# Tuning a nanobody against a Streptomyces peptidoglycan-binding protein

The target, a peptidoglycan-binding protein from Streptomyces: MKLKLASLGAATLMFSGLGLIAPSTATAATSCASNVAIWKTESTYIQLPTTSGGNITCEMSQGAQGPHVRALQNALNNCYGAGLDADTIFGTKTYNALRDAQAEAGTGDDGIYGPLTRDALEWPRFNKSGYFTGYCAKR

The starting binder, a nanobody: EVQLVESGGGLVQPGRSLTLSCAASGFTFDDNFIGWYRQAPGKQRELVAAIFKDYINNADSVKGRFTISRDNAKNSIYLQMNSLRPEDTALYYCAARRRGKTELYWGQGTQVTVSS

Co-folded model of the target and the binder:
């Protein structure tokens, strides 16, 4: 499946609930391409998918490949018990595991990673040596 | 009430093997997260090996030497520790959490000492 999304996606930005009515605008989704370590304490961090420029607001779906996919696969394995190979390839197994995790997290289970899924999923915390601590929490 | 009880620790020589056991009451392992942690003197507690649903996680420092396993009929997990090294000396804890929850239940720990 190729990522051939036209600039679709309506993002309604409500600057004020008290009198601003803005038309919905289509917001082009930026693809995830990399990852970032975000330190939660002096000694623990999570890994989140990012754009190539380091922005955590990004999307990926079946067909993606790279370190951003591994970051997701590690979360699905460590925090949702998926049996993925963490091979950096967003194939059918990663798609199905993501759908299961989305359903468990109570968000849409379309198998597409985006900001809503980012915020709904739990992410594994790693120590300074890069080992999973066993602790999972939302970002 | 959830209780996790570790056993099987002891003093062993380098290169030898040891099997740790953890039995649960008030908690069914099933496809919940269950793991072995260790804490060496002066160090932070670290995950050594875990089973969660279809996934086994092993710390790099123990890969190929330690094997975690689960026996749901006995509501127990085990850690087979082969080729033990002095740096494996630590207090070993069994820990578990329910799927979808963040809090861990902890055992009291069992001491493993590896020295000549």
């Amino acid at each position: 499946m190729k990522l051939k999304l036209a600039s679709l996606g309506a993002a309604t930005l409500m600057f004020s609930g008290l009198g601003l009515i803005a038309p919905s605008t289509a917001t082009a989704a930026t693809s995830c391409a990399s990852n970032v370590a975000i330190w939660k304490t002096e000694s623990t961090y999570i890994q989140l998918p990012t754009t190539s420029g380091g922005n955590i607001t990004c999307e990926m779906s079946q067909g993606a490949q790279g370190p951003h996919v591994r970051a997701l696969q590690n979360a699905l394995n460590n925090c949702y018990g998926a049996g993925l190979d963490a091979d950096t390839i967003f194939g059918t197994k990663t798609y199905n595991a993501l759908r299961d995790a989305q359903a468990e997290a109570g968000t849409g289970d379309d198998g597409i990673y985006g900001p809503l899924t980012r915020d709904a999923l739990e992410w594994p915390r790693f120590n300074k040596s890069g080992y999973f601590t066993g602790y999972c929490a939302k970002r | 009430e959830v209780q996790l009880v570790e056993s099987g620790g002891g003093l062993v020589q380098p290169g030898r093997s040891l099997t740790l056991s953890c039995a649960a009451s008030g908690f069914t392992f099933d496809d919940n997260f269950i793991g072995w942690y260790r804490q060496a003197p002066g160090k932070q507690r670290e995950l050594v090996a875990a089973i969660f649903k279809d996934y086994i996680n092993n710390a790099d420092s123990v890969k190929g030497r330690f094997t975690i396993s689960r026996d749901n009929a006995k509501n127990s997990i085990y850690l087979q520790m082969n080729s033990l090294r002095p740096e494996d000396t630590a207090l070993y804890y069994c820990a578990a959490r329910r799927r979808g929850k963040t809090e861990l239940y902890w055992g009291q720990g069992t001491q493993v000492t590896v020295s000549s």

The site has two main patches, the target's Asn77 to Gly81, where a helix gives way to a loop, and its loop from Phe132 to Cys136. The binder's CDR2 loop covers the first, while its Phe33, Tyr37, Leu47, Arg97 and Thr102 meet the second. Numbering is sequential along each chain and follows no antibody scheme.

All structures and outcomes here are computed, with no binding experiment behind them. Each candidate is compared with the parent sequence, the best design up to that point.

## 1. D54N

Would ordering D54N give me a better predicted binder?

Prediction: No, a far worse one. In the parent sequence, CDR2's Asp54 makes a backbone-to-backbone hydrogen bond with target Gly81. The candidate cannot be placed reliably on the target. Asparagine removes a charge but offers the same backbone, so that bond alone does not explain the drop.

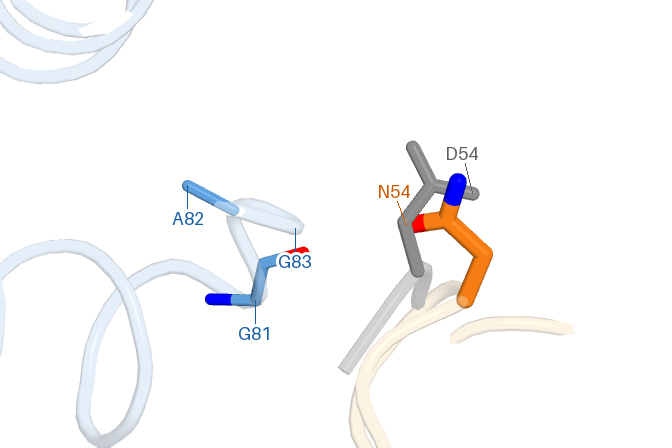
D54N overlaid on the parent pose near target Gly81 and Ala82, with the old side chain gray, the new one orange and target residues blue. These views use one predicted model apiece and draw its polar contacts as dashes; the text goes by what most predictions agree on, which may be fewer bonds.

## 2. Y55L

Does predicted binding rise after Y55L?

Prediction: No, it falls. Tyr55 in CDR2 lies against target Asn77, Asn78 and Gly81, and with leucine the binding geometry becomes uncertain. A flat ring with a hydroxyl may suit this polar surface better than a branched hydrocarbon.

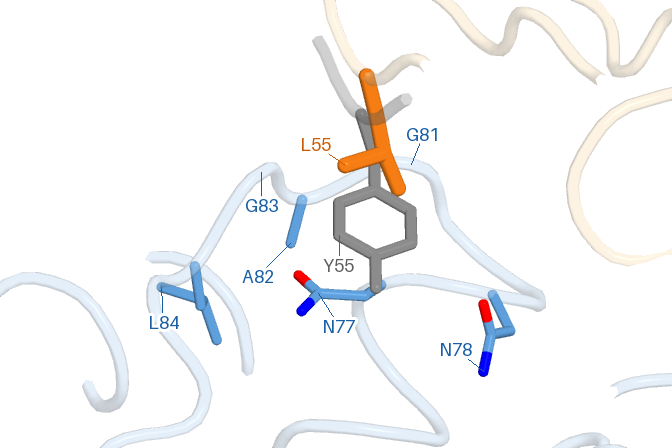
Y55L beside target Asn77, Asn78 and Gly81.

## 3. F33N, K53E, T102F, L104T

Does the candidate with F33N, K53E, T102F and L104T lose predicted affinity?

Prediction: Yes, a great deal. In the parent sequence, binder Phe33 rests on target Phe132 and Gly134, and binder Lys53 on target Gly81. In CDR3, Thr102 meets target Tyr135 and Leu104 grazes target Gly134. No dependable complex emerges afterward. Losing the ring at 33 or reversing the charge at 53 could hurt, but the effects cannot be separated.

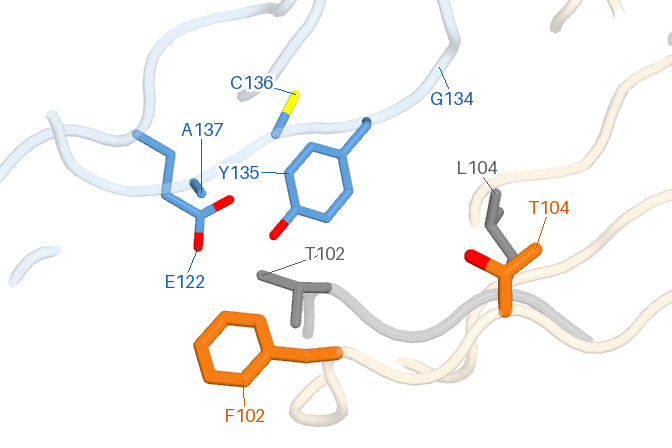
T102F and L104T overlaid on the parent pose near target Gly134 and Tyr135.

## 4. F52W

Does F52W retain less modelled affinity than the parent sequence?

Prediction: Yes, much less. Phe52 in CDR2 sits against target Asn78, Cys79, Tyr80 and Gly81, whereas the tryptophan candidate finds no convincing fit. The double ring may be too bulky for the end of this helix.

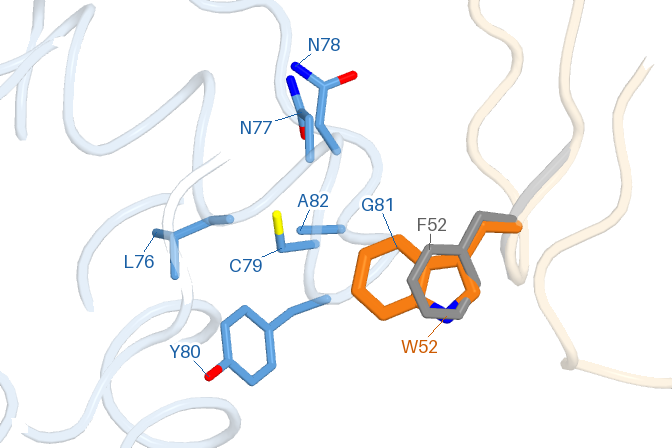
F52W overlaid on the parent pose beside target Asn78 through Gly81.

## 5. F52H, D54I, T102V, L104S

Is predicted binding increased, decreased or unchanged by F52H, D54I, T102V and L104S?

Prediction: Sharply decreased. The mutations reach both patches, with binder residues 52 and 54 originally meeting target Gly81, and binder residues 102 and 104 bordering target Tyr135 and Gly134. The candidate's placement is unresolved. A more polar ring at 52 is one possible cause among several.

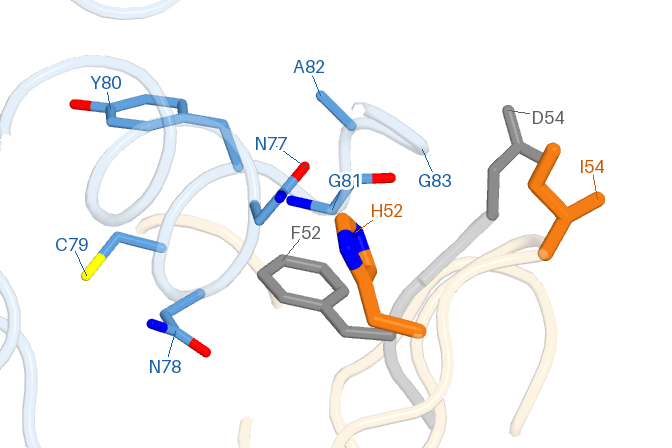
F52H and D54I overlaid on the parent pose near target Cys79, Tyr80 and Gly81.

## 6. T102W

Does T102W leave expected binding better or worse?

Prediction: Far worse. The small Thr102 in CDR3 leans on target Tyr135, and tryptophan yields no trustworthy arrangement. Aromatic rings can stack, but there may be too little room for that here. The starting design is still the parent sequence.

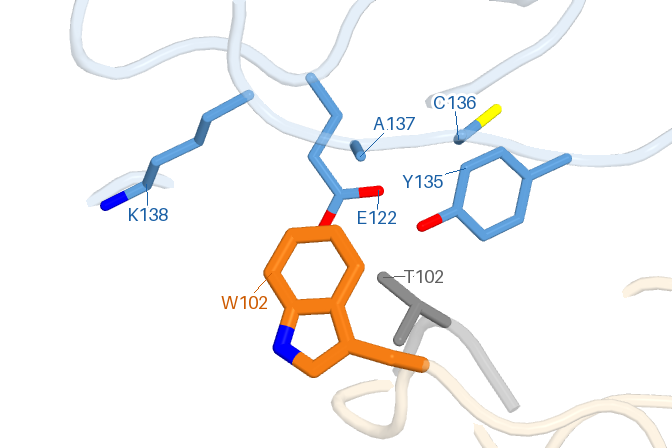
T102W overlaid on the parent pose near target Glu122, Tyr135 and Cys136.

## 7. F52L

Would ordering F52L give me a better predicted binder?

Prediction: Yes, a better one. Binder Leu52 keeps phenylalanine's contacts with target Cys79, Tyr80 and Gly81 but gives up Asn78, while binder Tyr55 now also reaches target Gly83. Given the tryptophan result, a compact hydrophobic side chain plausibly lets CDR2 settle more comfortably. F52L joins the parent sequence.

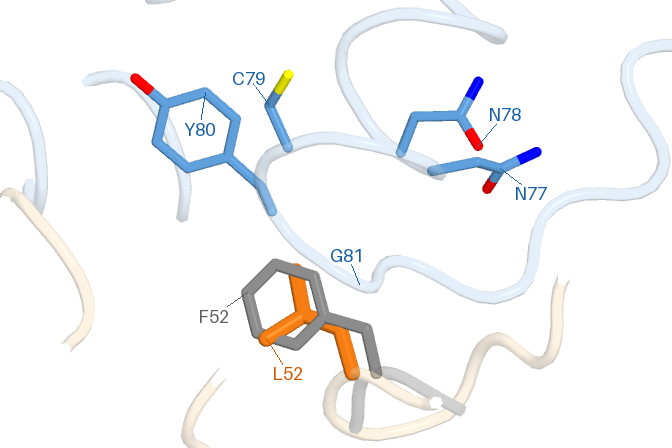
F52L beside target Asn78, Cys79, Tyr80 and Gly81.

## 8. F29L

Does computed binding rise after F29L?

Prediction: Yes, it rises. Neither phenylalanine nor leucine at this CDR1 position touches the target consistently, so contacts do not explain the gain. Residue 29 often points into a nanobody's core, and an effect on loop shape is possible. F29L is carried forward.

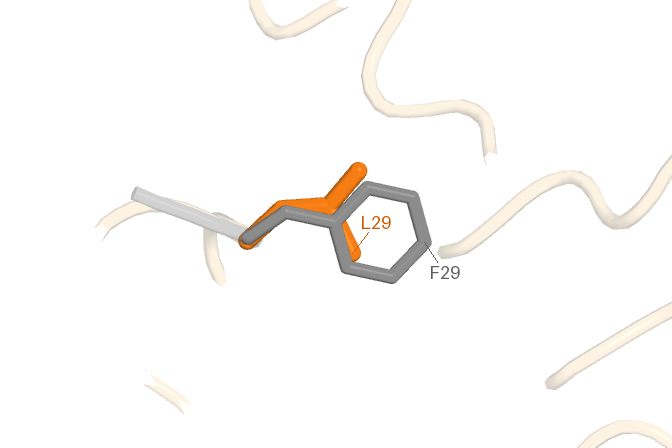
F29L, with no target residue near enough to draw.

## 9. N58Y

Does the N58Y candidate lose predicted affinity?

Prediction: No, affinity is roughly preserved. Position 58 in CDR2 makes no lasting target contact before or after. Its neighbor Asn57 loses a hydrogen bond to target Asn78, which suggests that the bond is dispensable or its loss is offset. N58Y is not kept.

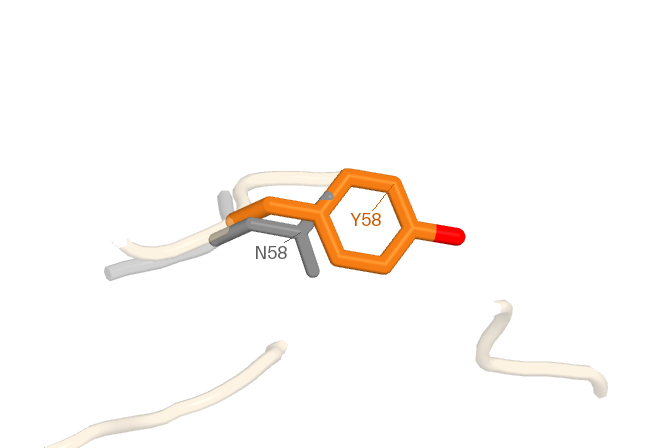
N58Y, with no target residue within drawing range.

## 10. T28A, I34L, I56P, N58Y

Does the candidate with T28A, I34L, I56P and N58Y retain less modelled affinity than the parent sequence?

Prediction: Yes, it retains less. None of these CDR1 and CDR2 positions steadily engages the target in either form, so contacts offer no explanation. N58Y alone is about neutral, which points to the other mutations or the combination. Proline might, for example, restrict the CDR2 backbone.

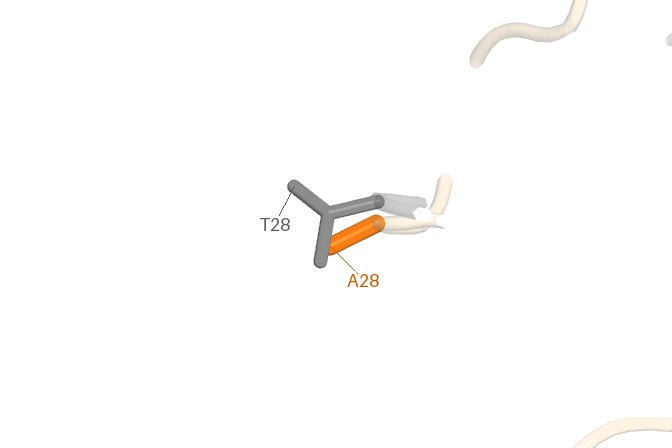
T28A, with no target residue close enough to show.

## 11. T102F

Is predicted binding increased, decreased or unchanged by T102F?

Prediction: Greatly decreased. Binder Thr102 only brushes target Tyr135 in this parent sequence, yet phenylalanine leaves the complex poorly defined. Together with T102W, this suggests that large rings fit badly at this point in CDR3.

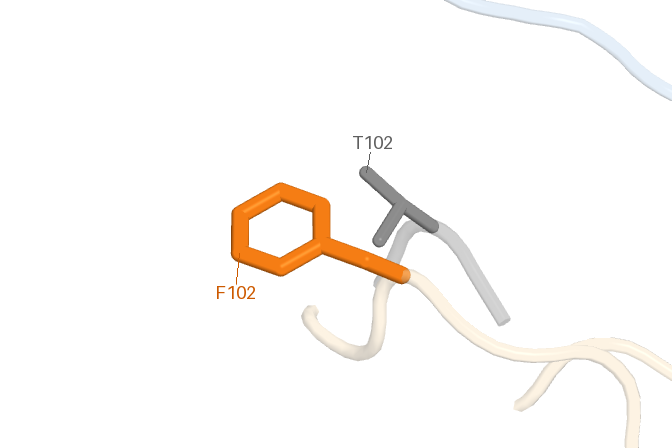
T102F overlaid on the parent pose, with no target residue near enough to draw.

## 12. T28A, R98Y, K101S, L104M

Do T28A, R98Y, K101S and L104M leave expected binding better or worse?

Prediction: Far worse. Thr28 in CDR1 and Arg98 and Lys101 in CDR3 have no persistent target contacts, and binder Leu104 just skims target Gly134. The candidate has no reliable docking position. So little direct contact cannot account for the loss, though CDR3 may change shape.

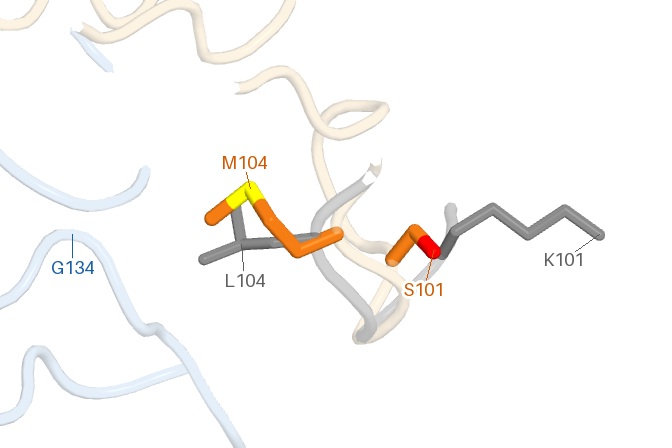
L104M and K101S overlaid on the parent pose near target Gly134.

## 13. F33D, L52V, Y55R, N57V

Would ordering F33D, L52V, Y55R and N57V together give me a better predicted binder?

Prediction: No, a far worse one. In the parent sequence, binder Phe33 covers target Phe132 and Gly134, binder Leu52 and Tyr55 cover the patch around target Gly81, and binder Asn57 hydrogen-bonds to target Asn78. No credible complex remains. Trading rings for charges probably disrupts packing, although no single mutation can be blamed.

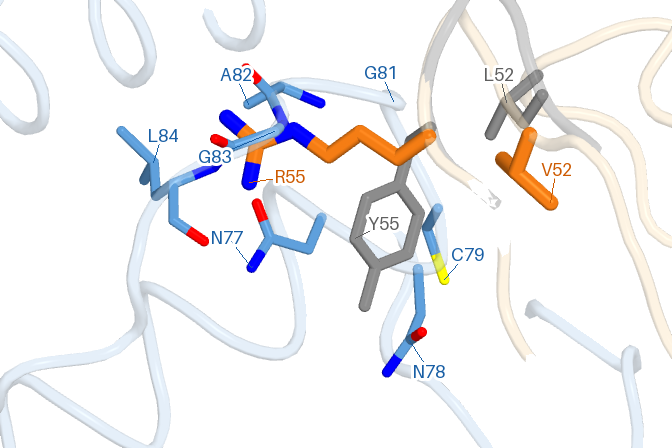
Y55R and L52V overlaid on the parent pose near target Asn77, Asn78, Cys79 and Gly81.

## 14. D31N, D54N, K101S, L104M

Does predicted binding rise after D31N, D54N, K101S and L104M?

Prediction: Yes, it rises. Where binder Leu104 grazes target Gly134, the longer, flexible Met104 rests against target Tyr135. Binder positions 31, 54 and 101 have no stable contacts before or after. Binder Arg97 recovers a hydrogen bond to the backbone of target Gly134 but loses a salt bridge to Glu122, and binder Lys53 loses a hydrogen bond to the backbone of target Tyr80.

Methionine's packing is a plausible contributor, but it is not isolated, and context seems to matter. K101S and L104M also appear in the much poorer candidate 12, and D54N does badly in the starting design, where residue 54 still bonds to the target. All four mutations enter the parent sequence.

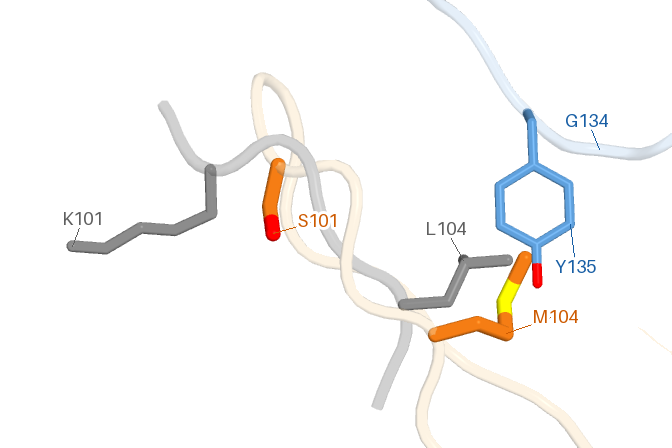
L104M and K101S near target Gly134 and Tyr135.

## 15. N31D, N54D, S101R, M104F

Does the candidate with N31D, N54D, S101R and M104F lose predicted affinity?

Prediction: Yes, a large amount. Binder Phe104 touches target Gly134 as well as methionine's partner Tyr135, while binder positions 31, 54 and 101 regain charges and still lack steady contacts. The contacts do not explain the loss, which could reflect the charges, the rigid ring or both. The parent sequence stands.

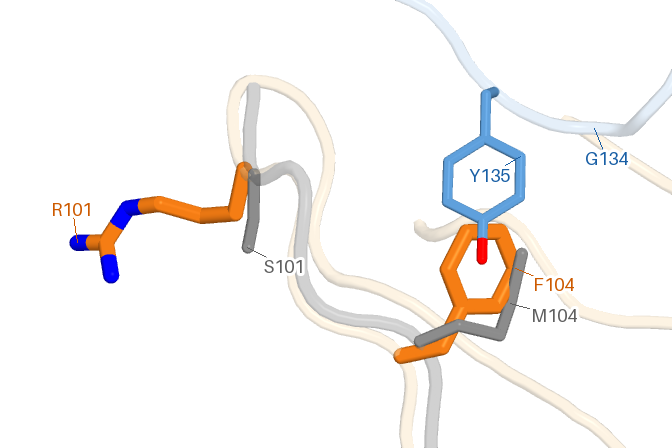
M104F and S101R near target Gly134 and Tyr135.

## The resulting design

The best design is candidate 14: EVQLVESGGGLVQPGRSLTLSCAASGFTLDNNFIGWYRQAPGKQRELVAAILKNYINNADSVKGRFTISRDNAKNSIYLQMNSLRPEDTALYYCAARRRGSTEMYWGQGTQVTVSS

It carries F29L, D31N, F52L, D54N, K101S and L104M. Its interface is modelled with confidence, and it is predicted to bind far better than the starting design.

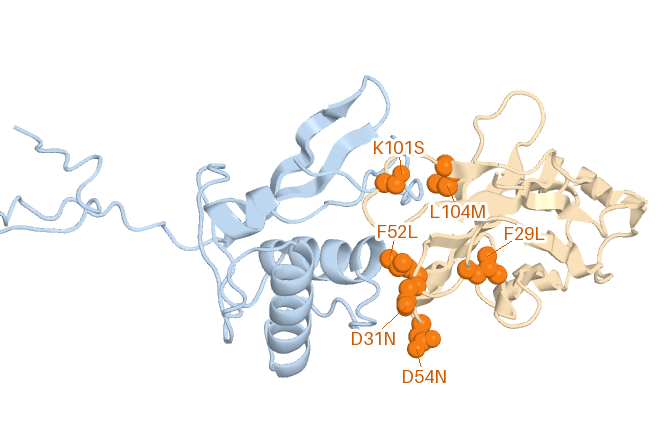
The final complex, with the target pale blue, the binder pale orange and side chains that differ from the start as orange spheres.

## What this target wants

Around target Asn77 to Gly83, the predictions favor a compact hydrophobic leucine at binder position 52 and a broad tyrosine ring at 55, with binder Asn57 adding a hydrogen bond to target Asn78.

On the other patch, the favored design sets binder Phe33 and Leu47 against target Phe132, and a flexible Met104 against target Tyr135. Binder Tyr37 and Arg97 hydrogen-bond to the backbone of target Thr133 and Gly134, respectively. Binder Lys53 and Arg99 also form salt bridges with target Glu104, and binder Asp60 touches target Tyr131. None of these positions is tested alone.

The predictions argue against tryptophan at binder position 52, leucine at 55 and large rings at 102, where the small threonine does better. They also favor leucine at 29, away from the interface, so a mutation should not be judged by its contacts alone.